Mutating a minibinder against the delta subunit of ATP synthase

The target is the delta subunit of a bacterial ATP synthase, which helps connect the enzyme's catalytic head to its peripheral stalk.

Target sequence: MKNLIIAKRYSKALFNLAEEGRMIEQYGEELDNFVRLLGKLPELADALRNPLFPEATRKAIFAAVAEQLALTPIVRSFINLLIVKKRVEHLESIAQYYHRLIDEYSNVARAQVKAAIDLDEKVIQEIAKTLEKMTGKKIVVEFQKDPSLIGGVLAQIGDFVLDGSVKRQLLNFKETLKRGALG

The site is a helical surface. Target residues Ala13, Leu17, Ile74, Phe78, Leu81 and Val84 supply nonpolar area, while Arg9, Lys12, Lys85 and Arg87 bring positive charge. Tyr10, Asn16, Glu20 and Ser77 offer further polar partners.

The starting binder has 67 residues: DMSFKELLERLAEYFKSKGSPQAEKVEEILESEDPKEKFAEFLPELDDDDEEVVKLRIRLLTEIQKQ

Computed backbone of the complex, before any changes:
């Protein structure tokens, strides 16, 4: 709960600055690269996160890394703020939420599609096209095989769940959208 | 393009509009002999309670780093 609030706050602030500077993709890439580096170098991650290390030491370590990665001034300041506030532990959640903001900005929705067997690429594309017509958004399908789904396909976009193995559920979803449009 | 001083004034005004006691701390920094140094010293103690505060703090730090 508290971690999500901090991640939303920081990612929204950075996203707003990125939007103003037309740097949305660049700042996202820089965040991802830094998160990836911390994952590869756990001693570095520990050093930047450890509240027992003096702040000056943590900032000096980061300054060297920031120079080597050629981070832009805004991203350097962003991560310095996280170091000062002892919030580097939230960086992965911040990067994840930042990418959610990119998706919303681009009018993209991710659909989790599960089936008991592998689906043909053409079937996956037809599912995506159907979902695009229903949502008005560009759909990126993330497929996962789930043998526990006997004889069916399950699709989920946010809170909406479609069980494609049952035509009635698909019809019910369609009727719900009709009532919303008429209301 | 806002200067460091203009950004601090913006931050102080923002805190005032919210009724935050931190407005007085920011005004104190504005009136100091070296606002950039004083802001850097105070930064760990400032509350970043919403996105606008975080955004302004990032901009302020960026102005300090430009030297």
């Amino acid at each position: 709960m508290k971690n999500l609030i901090i991640a939303k706050r920081y990612s929204k602030a950075l996203f707003n600055l990125a939007e103003e500077g037309r740097m949305i993709e660049q700042y996202g890439e820089e965040l991802d690269n830094f998160v990836r580096l911390l994952g590869k170098l756990p001693e570095l991650a520990d050093a930047l996160r450890n509240p027992l290390f003096p702040e000056a030491t943590r900032k000096a370590i980061f300054a060297a890394v920031a120079e080597q990665l050629a981070l832009t001034p805004i991203v350097r300041s962003f991560i310095n703020l996280l170091i000062v506030k002892k919030r580097v532990e939230h960086l992965e959640s911040i990067a994840q939420y930042y990418h959610r903001l990119i998706d919303e900005y681009s009018n993209v929705a991710r659909a989790q599609v599960k089936a008991a067997i592998d689906l043909d690429e053409k079937v996956i594309q037809e599912i995506a096209k159907t979902l695009e017509k229903m949502t008005g958004k560009k759909i990126v399908v993330e497929f996962q095989k789930d043998p526990s789904l006997i004889g069916g396909v399950l699709a989920q976009i946010g809170d909406f769940v479609l069980d494609g193995s049952v035509k009635r559920q698909l019809l019910n979803f369609k009727e719900t959208l009709k009532r919303g449009a008429l209301g | 393009d806002m200067s460091f001083k203009e950004l601090l004034e913006r931050l102080a005004e923002y805190f005032k509009s919210k009724g935050s006691p931190q407005a007085e701390k920011v005004e104190e920094i504005l009136e100091s002999e070296d606002p950039k140094e004083k802001f850097a010293e105070f930064l760990p103690e400032l509350d970043d309670d919403d996105e606008e505060v975080v955004k302004l703090r990032i901009r302020l730090l960026t102005e300090i780093q430009k030297q």

It meets the site with its third helix, its fourth helix and the acidic loop between them. All structures and outcomes here are computed, so they are forecasts of binding with no measurement behind them. Each design is compared with its parent, the best sequence up to that point.

Design 1. D49R is predicted to impair binding. The binder's loop residue Asp49 makes a backbone hydrogen bond to target Arg9, and arginine keeps it. The new side chain, however, brings positive charge to an already basic patch, which is probably unwelcome. Farther away, binder Leu43 and Pro44 lose their packing against the target, and a new salt bridge from binder Asp48 to target Lys85 is not enough to compensate.

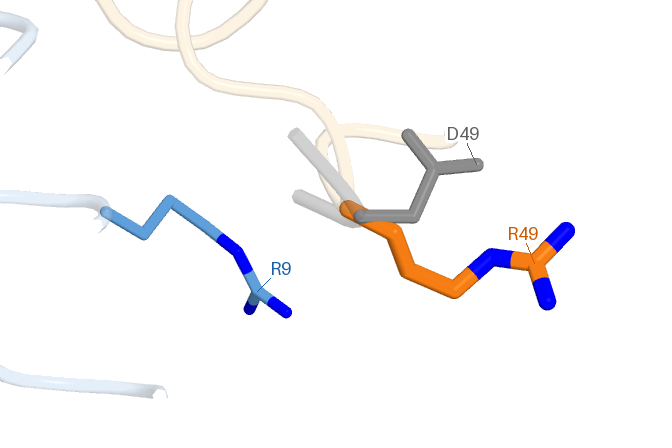
D49R beside target Arg9, with the old side chain in gray, the new one in orange and the target in blue. These views use one predicted model apiece and draw its polar contacts as dashes; the discussion ignores those that don't recur across predictions.

Design 2. D48Y, next door in the loop, is computed to be unfavorable. In the parent, Asp48 hydrogen-bonds to target Arg9 through backbone, both packs against and hydrogen-bonds to Tyr10, and forms a salt bridge with Arg87. Tyrosine makes no lasting contact at all. Binder Asp49 picks up the bridge to Arg87, but a small carboxylate seems to suit position 48 better than a bulky, neutral ring.

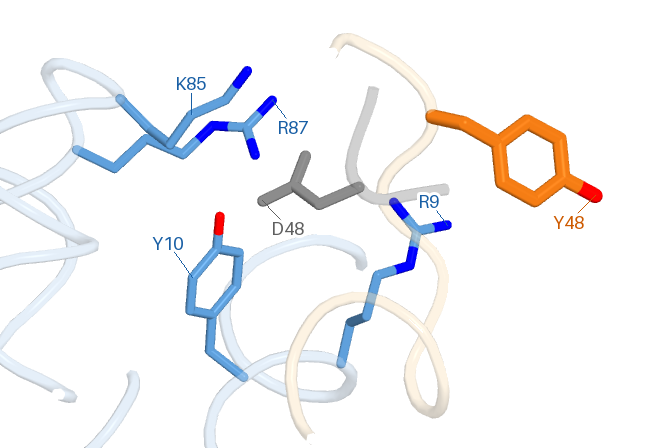
D48Y with target Arg9, Tyr10, Lys85 and Arg87.

Design 3. Together, D49P and I58T are predicted to impair binding severely. Pro49 only grazes the target, the backbone bond to Arg9 is gone, and neighboring Asp48 loses its hydrogen bonds to target Arg9 and Tyr10. On the fourth helix, Thr58 still touches target Leu17, Ile74 and Phe78, as isoleucine does, and adds Ser77, but it puts a hydroxyl into largely nonpolar surroundings. Either mutation could be costly, and this design cannot separate them.

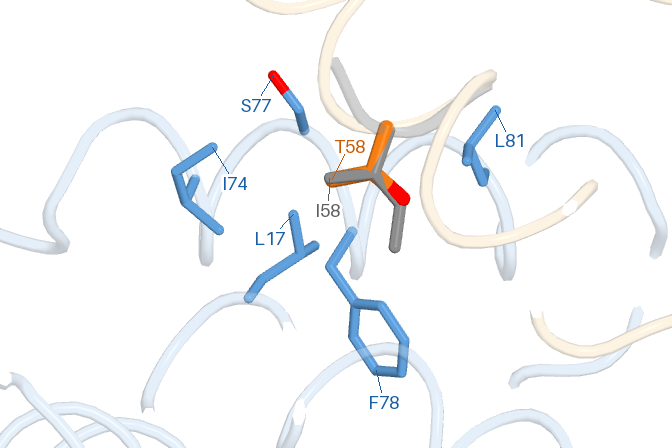
I58T among target Leu17, Ile74, Ser77, Phe78 and Leu81.

Design 4. F15Y is predicted to improve binding. Position 15 lies on the binder's first helix, and neither ring makes a steady contact with the target. Elsewhere, binder Leu43 gains a backbone hydrogen bond to target Lys85, while binder Thr62 stops packing against target Pro73. The added hydroxyl may alter how the binder's helices settle together, but the contacts give no direct explanation. This design becomes the parent.

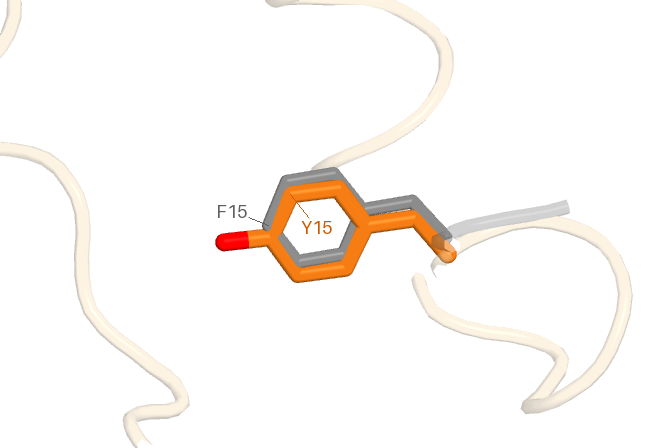
F15Y, with no target residue near enough to be drawn.

Design 5. The pair D1S and Q65S is computed to be favorable. The binder's N-terminal residue has no steady target contact as either aspartate or serine. Near the end of the fourth helix, Ser65 gives up the hydrogen bond that Gln65 makes to target Ser77, so that bond appears dispensable. Meanwhile binder Asp49 gains a salt bridge with target Arg9. Neither mutation can be credited alone, and both join F15Y in the new parent.

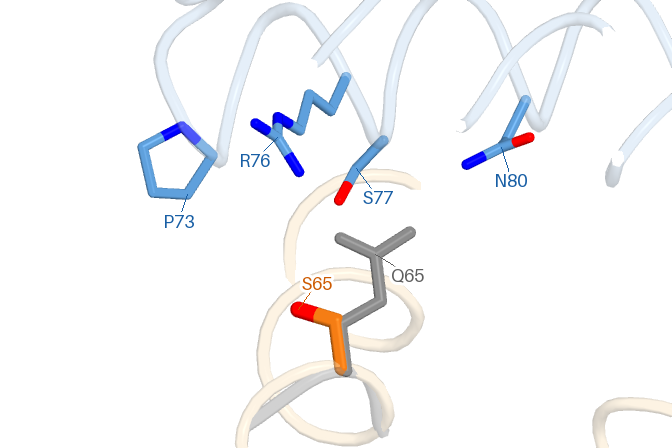
Q65S near target Pro73, Arg76, Ser77 and Asn80.

Design 6. On its own, D49P is predicted to impair binding. In this parent, Asp49 forms salt bridges with target Arg9 and Arg87 and a hydrogen bond with Tyr10. Proline retains only the backbone bond to Arg9. Binder Asp48 steps in at Arg9 and Tyr10, but binder Lys55 loses target Asn16, and Leu43 loses its backbone bond to target Lys85. Removing a carboxylate from the basic patch is a likely cost, and proline's restricted backbone may add to it.

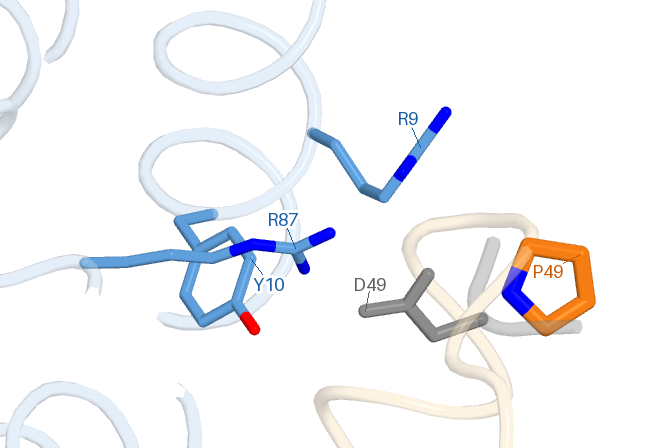
D49P with target Arg9, Tyr10 and Arg87.

Design 7. Combining L43D with K55S is computed to be strongly unfavorable. Leu43, on the third helix, packs against target Leu81 and Val84 and bonds to Lys85 through backbone. Aspartate trades all of this for a salt bridge with Lys85, and binder Pro44 and Leu46 lose contacts too. On the fourth helix, Ser55 touches target Leu17 and hydrogen-bonds to the backbone of Ala13, but lacks the lysine's hydrogen bond to Asn16 and salt bridge with Glu20. The new polar contacts look like poor replacements, though the blame cannot be divided between the mutations.

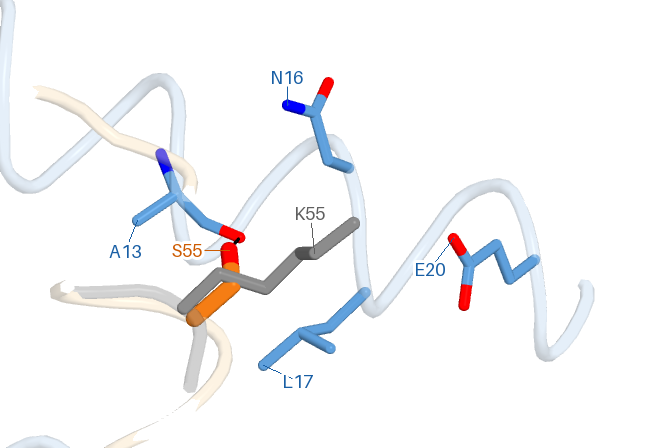
K55S with target Ala13, Asn16, Leu17 and Glu20.

Design 8. E45Y leaves predicted binding essentially unchanged. Glu45, on the third helix, only brushes target Lys85, and tyrosine does the same. An acid that is merely near the basic patch seems to contribute little, which would explain why its charge can go without penalty. The parent is kept.

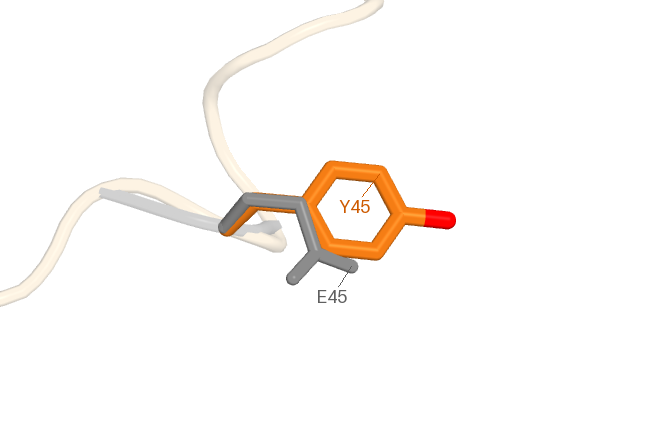
E45Y, with no target residue within drawing range.

Design 9. F42L is computed to be neutral. Neither side chain at this third-helix position contacts the target steadily. The binder's loop does rearrange: Asp49 loses its salt bridges and its bond to target Tyr10, while Asp48 engages target Arg9, Tyr10 and Arg87. The two aspartates can apparently exchange roles at little cost when both are present. The parent keeps Phe42.

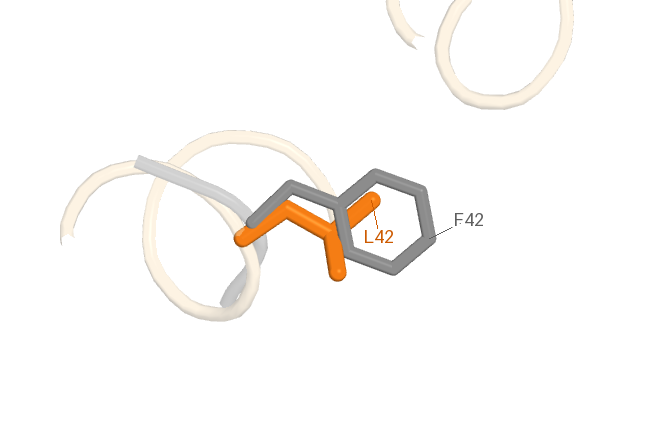
F42L, where no target residue lies close enough to show.

Design 10. With D49P and K55I, the prediction is a large impairment of binding. Pro49 again keeps only its backbone bond to target Arg9. Ile55 packs against target Ala13, Asn16 and Leu17, but has no amino group to hydrogen-bond to Asn16 or pair with Glu20. Since D49P alone is less damaging in the same parent, K55I probably adds to the loss. Nonpolar packing seems to be only part of what the lysine provides.

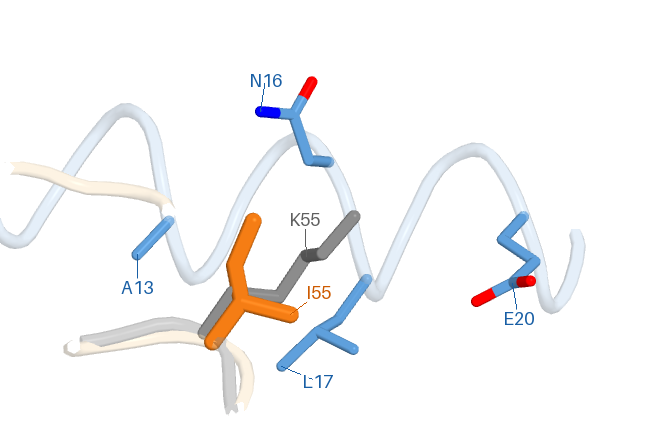
K55I with target Ala13, Asn16, Leu17 and Glu20.

Design 11. I58V is predicted to impair binding. Valine touches the same target residues, Leu17, Ile74 and Phe78, and Ser77 as well, but it is a carbon shorter and probably fills the space less completely. Elsewhere, binder Leu43 loses its backbone bond to target Lys85, and Asp48 replaces Asp49 at target Tyr10. Touching the same neighbors need not mean fitting them equally well.

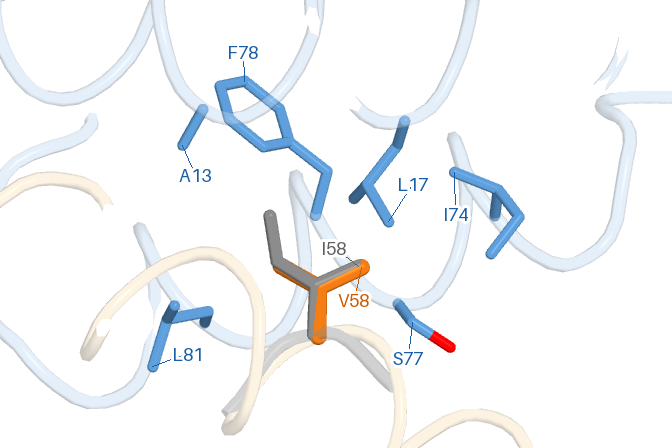
I58V among target Ala13, Leu17, Ile74, Ser77, Phe78 and Leu81.

Design 12. I58T with S65Q is computed to be unfavorable. Thr58 lies against target Leu17, Ser77 and Phe78 but no longer reaches Ile74. Gln65 restores the hydrogen bond to target Ser77, which does not rescue the design. A smaller, more polar residue at 58 is a plausible cause, in keeping with the valine result, although the return to glutamine may also contribute.

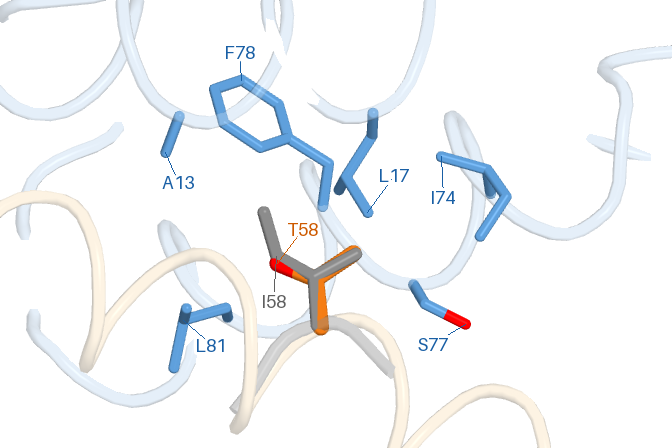
I58T with target Ala13, Leu17, Ile74, Ser77, Phe78 and Leu81.

Design 13. L46Y is predicted to impair binding greatly. Leu46, at the start of the loop, meets the target only through a backbone hydrogen bond to Lys85, and Tyr46 has no lasting contact. Binder Leu43 also loses its backbone bond to Lys85, and Asp49 its salt bridge with target Arg9. Tyrosine has the same backbone atoms as leucine, so the effect is presumably indirect: the larger ring may reshape the loop and draw it away from its partners.

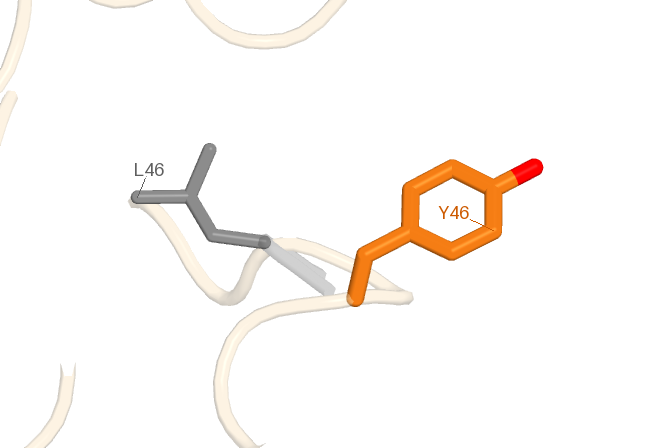
L46Y, with the old binder laid onto the new pose and no target residue close enough to draw.

Design 14. D49P and I58T, now made in the current parent, are computed to be highly unfavorable. No reliable bound arrangement emerges, so there are no new contacts to interpret. The pair removes both the carboxylate that engages target Arg9, Tyr10 and Arg87 and the isoleucine that sits against Leu17, Ile74 and Phe78. The loss exceeds that from D49P alone, which suggests that threonine at 58 carries a cost of its own.

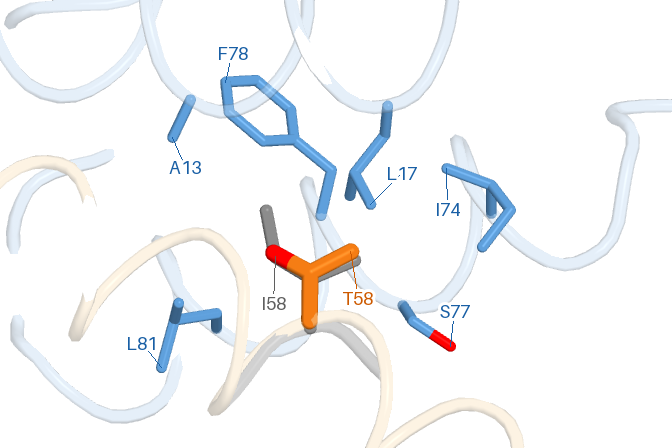
I58T, with the variant laid onto the earlier design's pose, among target Ala13, Leu17, Ile74, Ser77, Phe78 and Leu81.

Design 15. D49N is predicted to impair binding. Asparagine keeps the backbone bond to target Arg9, but loses the salt bridges with Arg9 and Arg87 and the hydrogen bond to Tyr10. Binder Asp48 takes over much of that role, while Leu43 loses its backbone bond to target Lys85. Because asparagine is nearly the same shape as aspartate, negative charge is probably what matters here, a reading that also fits the arginine and proline results.

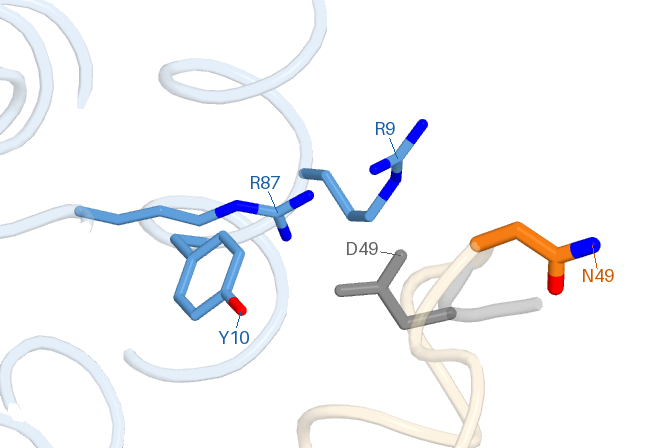
D49N with target Arg9, Tyr10 and Arg87.

The best design overall is design 5, which carries D1S, F15Y and Q65S. It is predicted to bind better than the starting sequence, and its interface is modelled with confidence, although none of the new side chains steadily touches the target.

Final sequence: SMSFKELLERLAEYYKSKGSPQAEKVEEILESEDPKEKFAEFLPELDDDDEEVVKLRIRLLTEISKQ

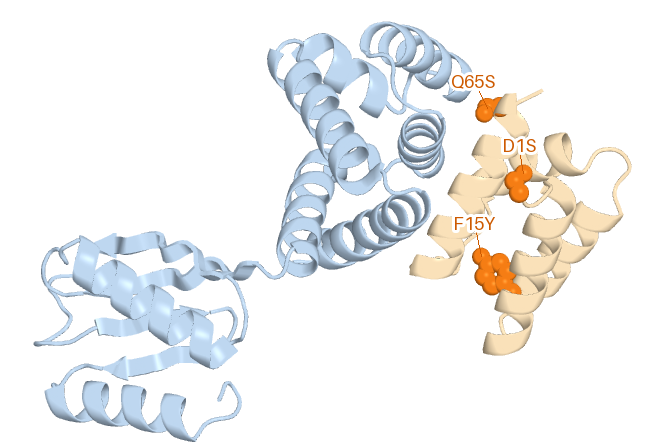
The final complex, with the target in pale blue, the binder in pale orange and the side chains that differ from the start as orange spheres.

For this target, the predictions favor a nonpolar center with matched charges around it. On the binder's fourth helix, position 58 wants the full hydrophobic bulk of isoleucine against target Leu17, Ile74 and Phe78. It is supported by Val54, Leu61 and Thr62, which were not varied. Lysine appears to suit position 55, where it packs on target Leu17 and reaches Asn16 and Glu20, though it was replaced only alongside other mutations. The same caveat applies to leucine at 43, against target Leu81 and Val84.

In the loop, the predictions favor aspartate at both 48 and 49, facing target Arg9, Tyr10 and Arg87. They also favor leucine at 46, which may preserve the backbone bonds from binder residues 43, 44 and 46 to target Lys85. Positions 42 and 45 tolerate the substitutions tried, and the hydrogen bond from 65 is expendable. The changes to avoid are removing or reversing the charge at 48 or 49, putting tyrosine at 46, shrinking the side chain at 58 and, with less certainty, giving up the leucine at 43 or the lysine at 55.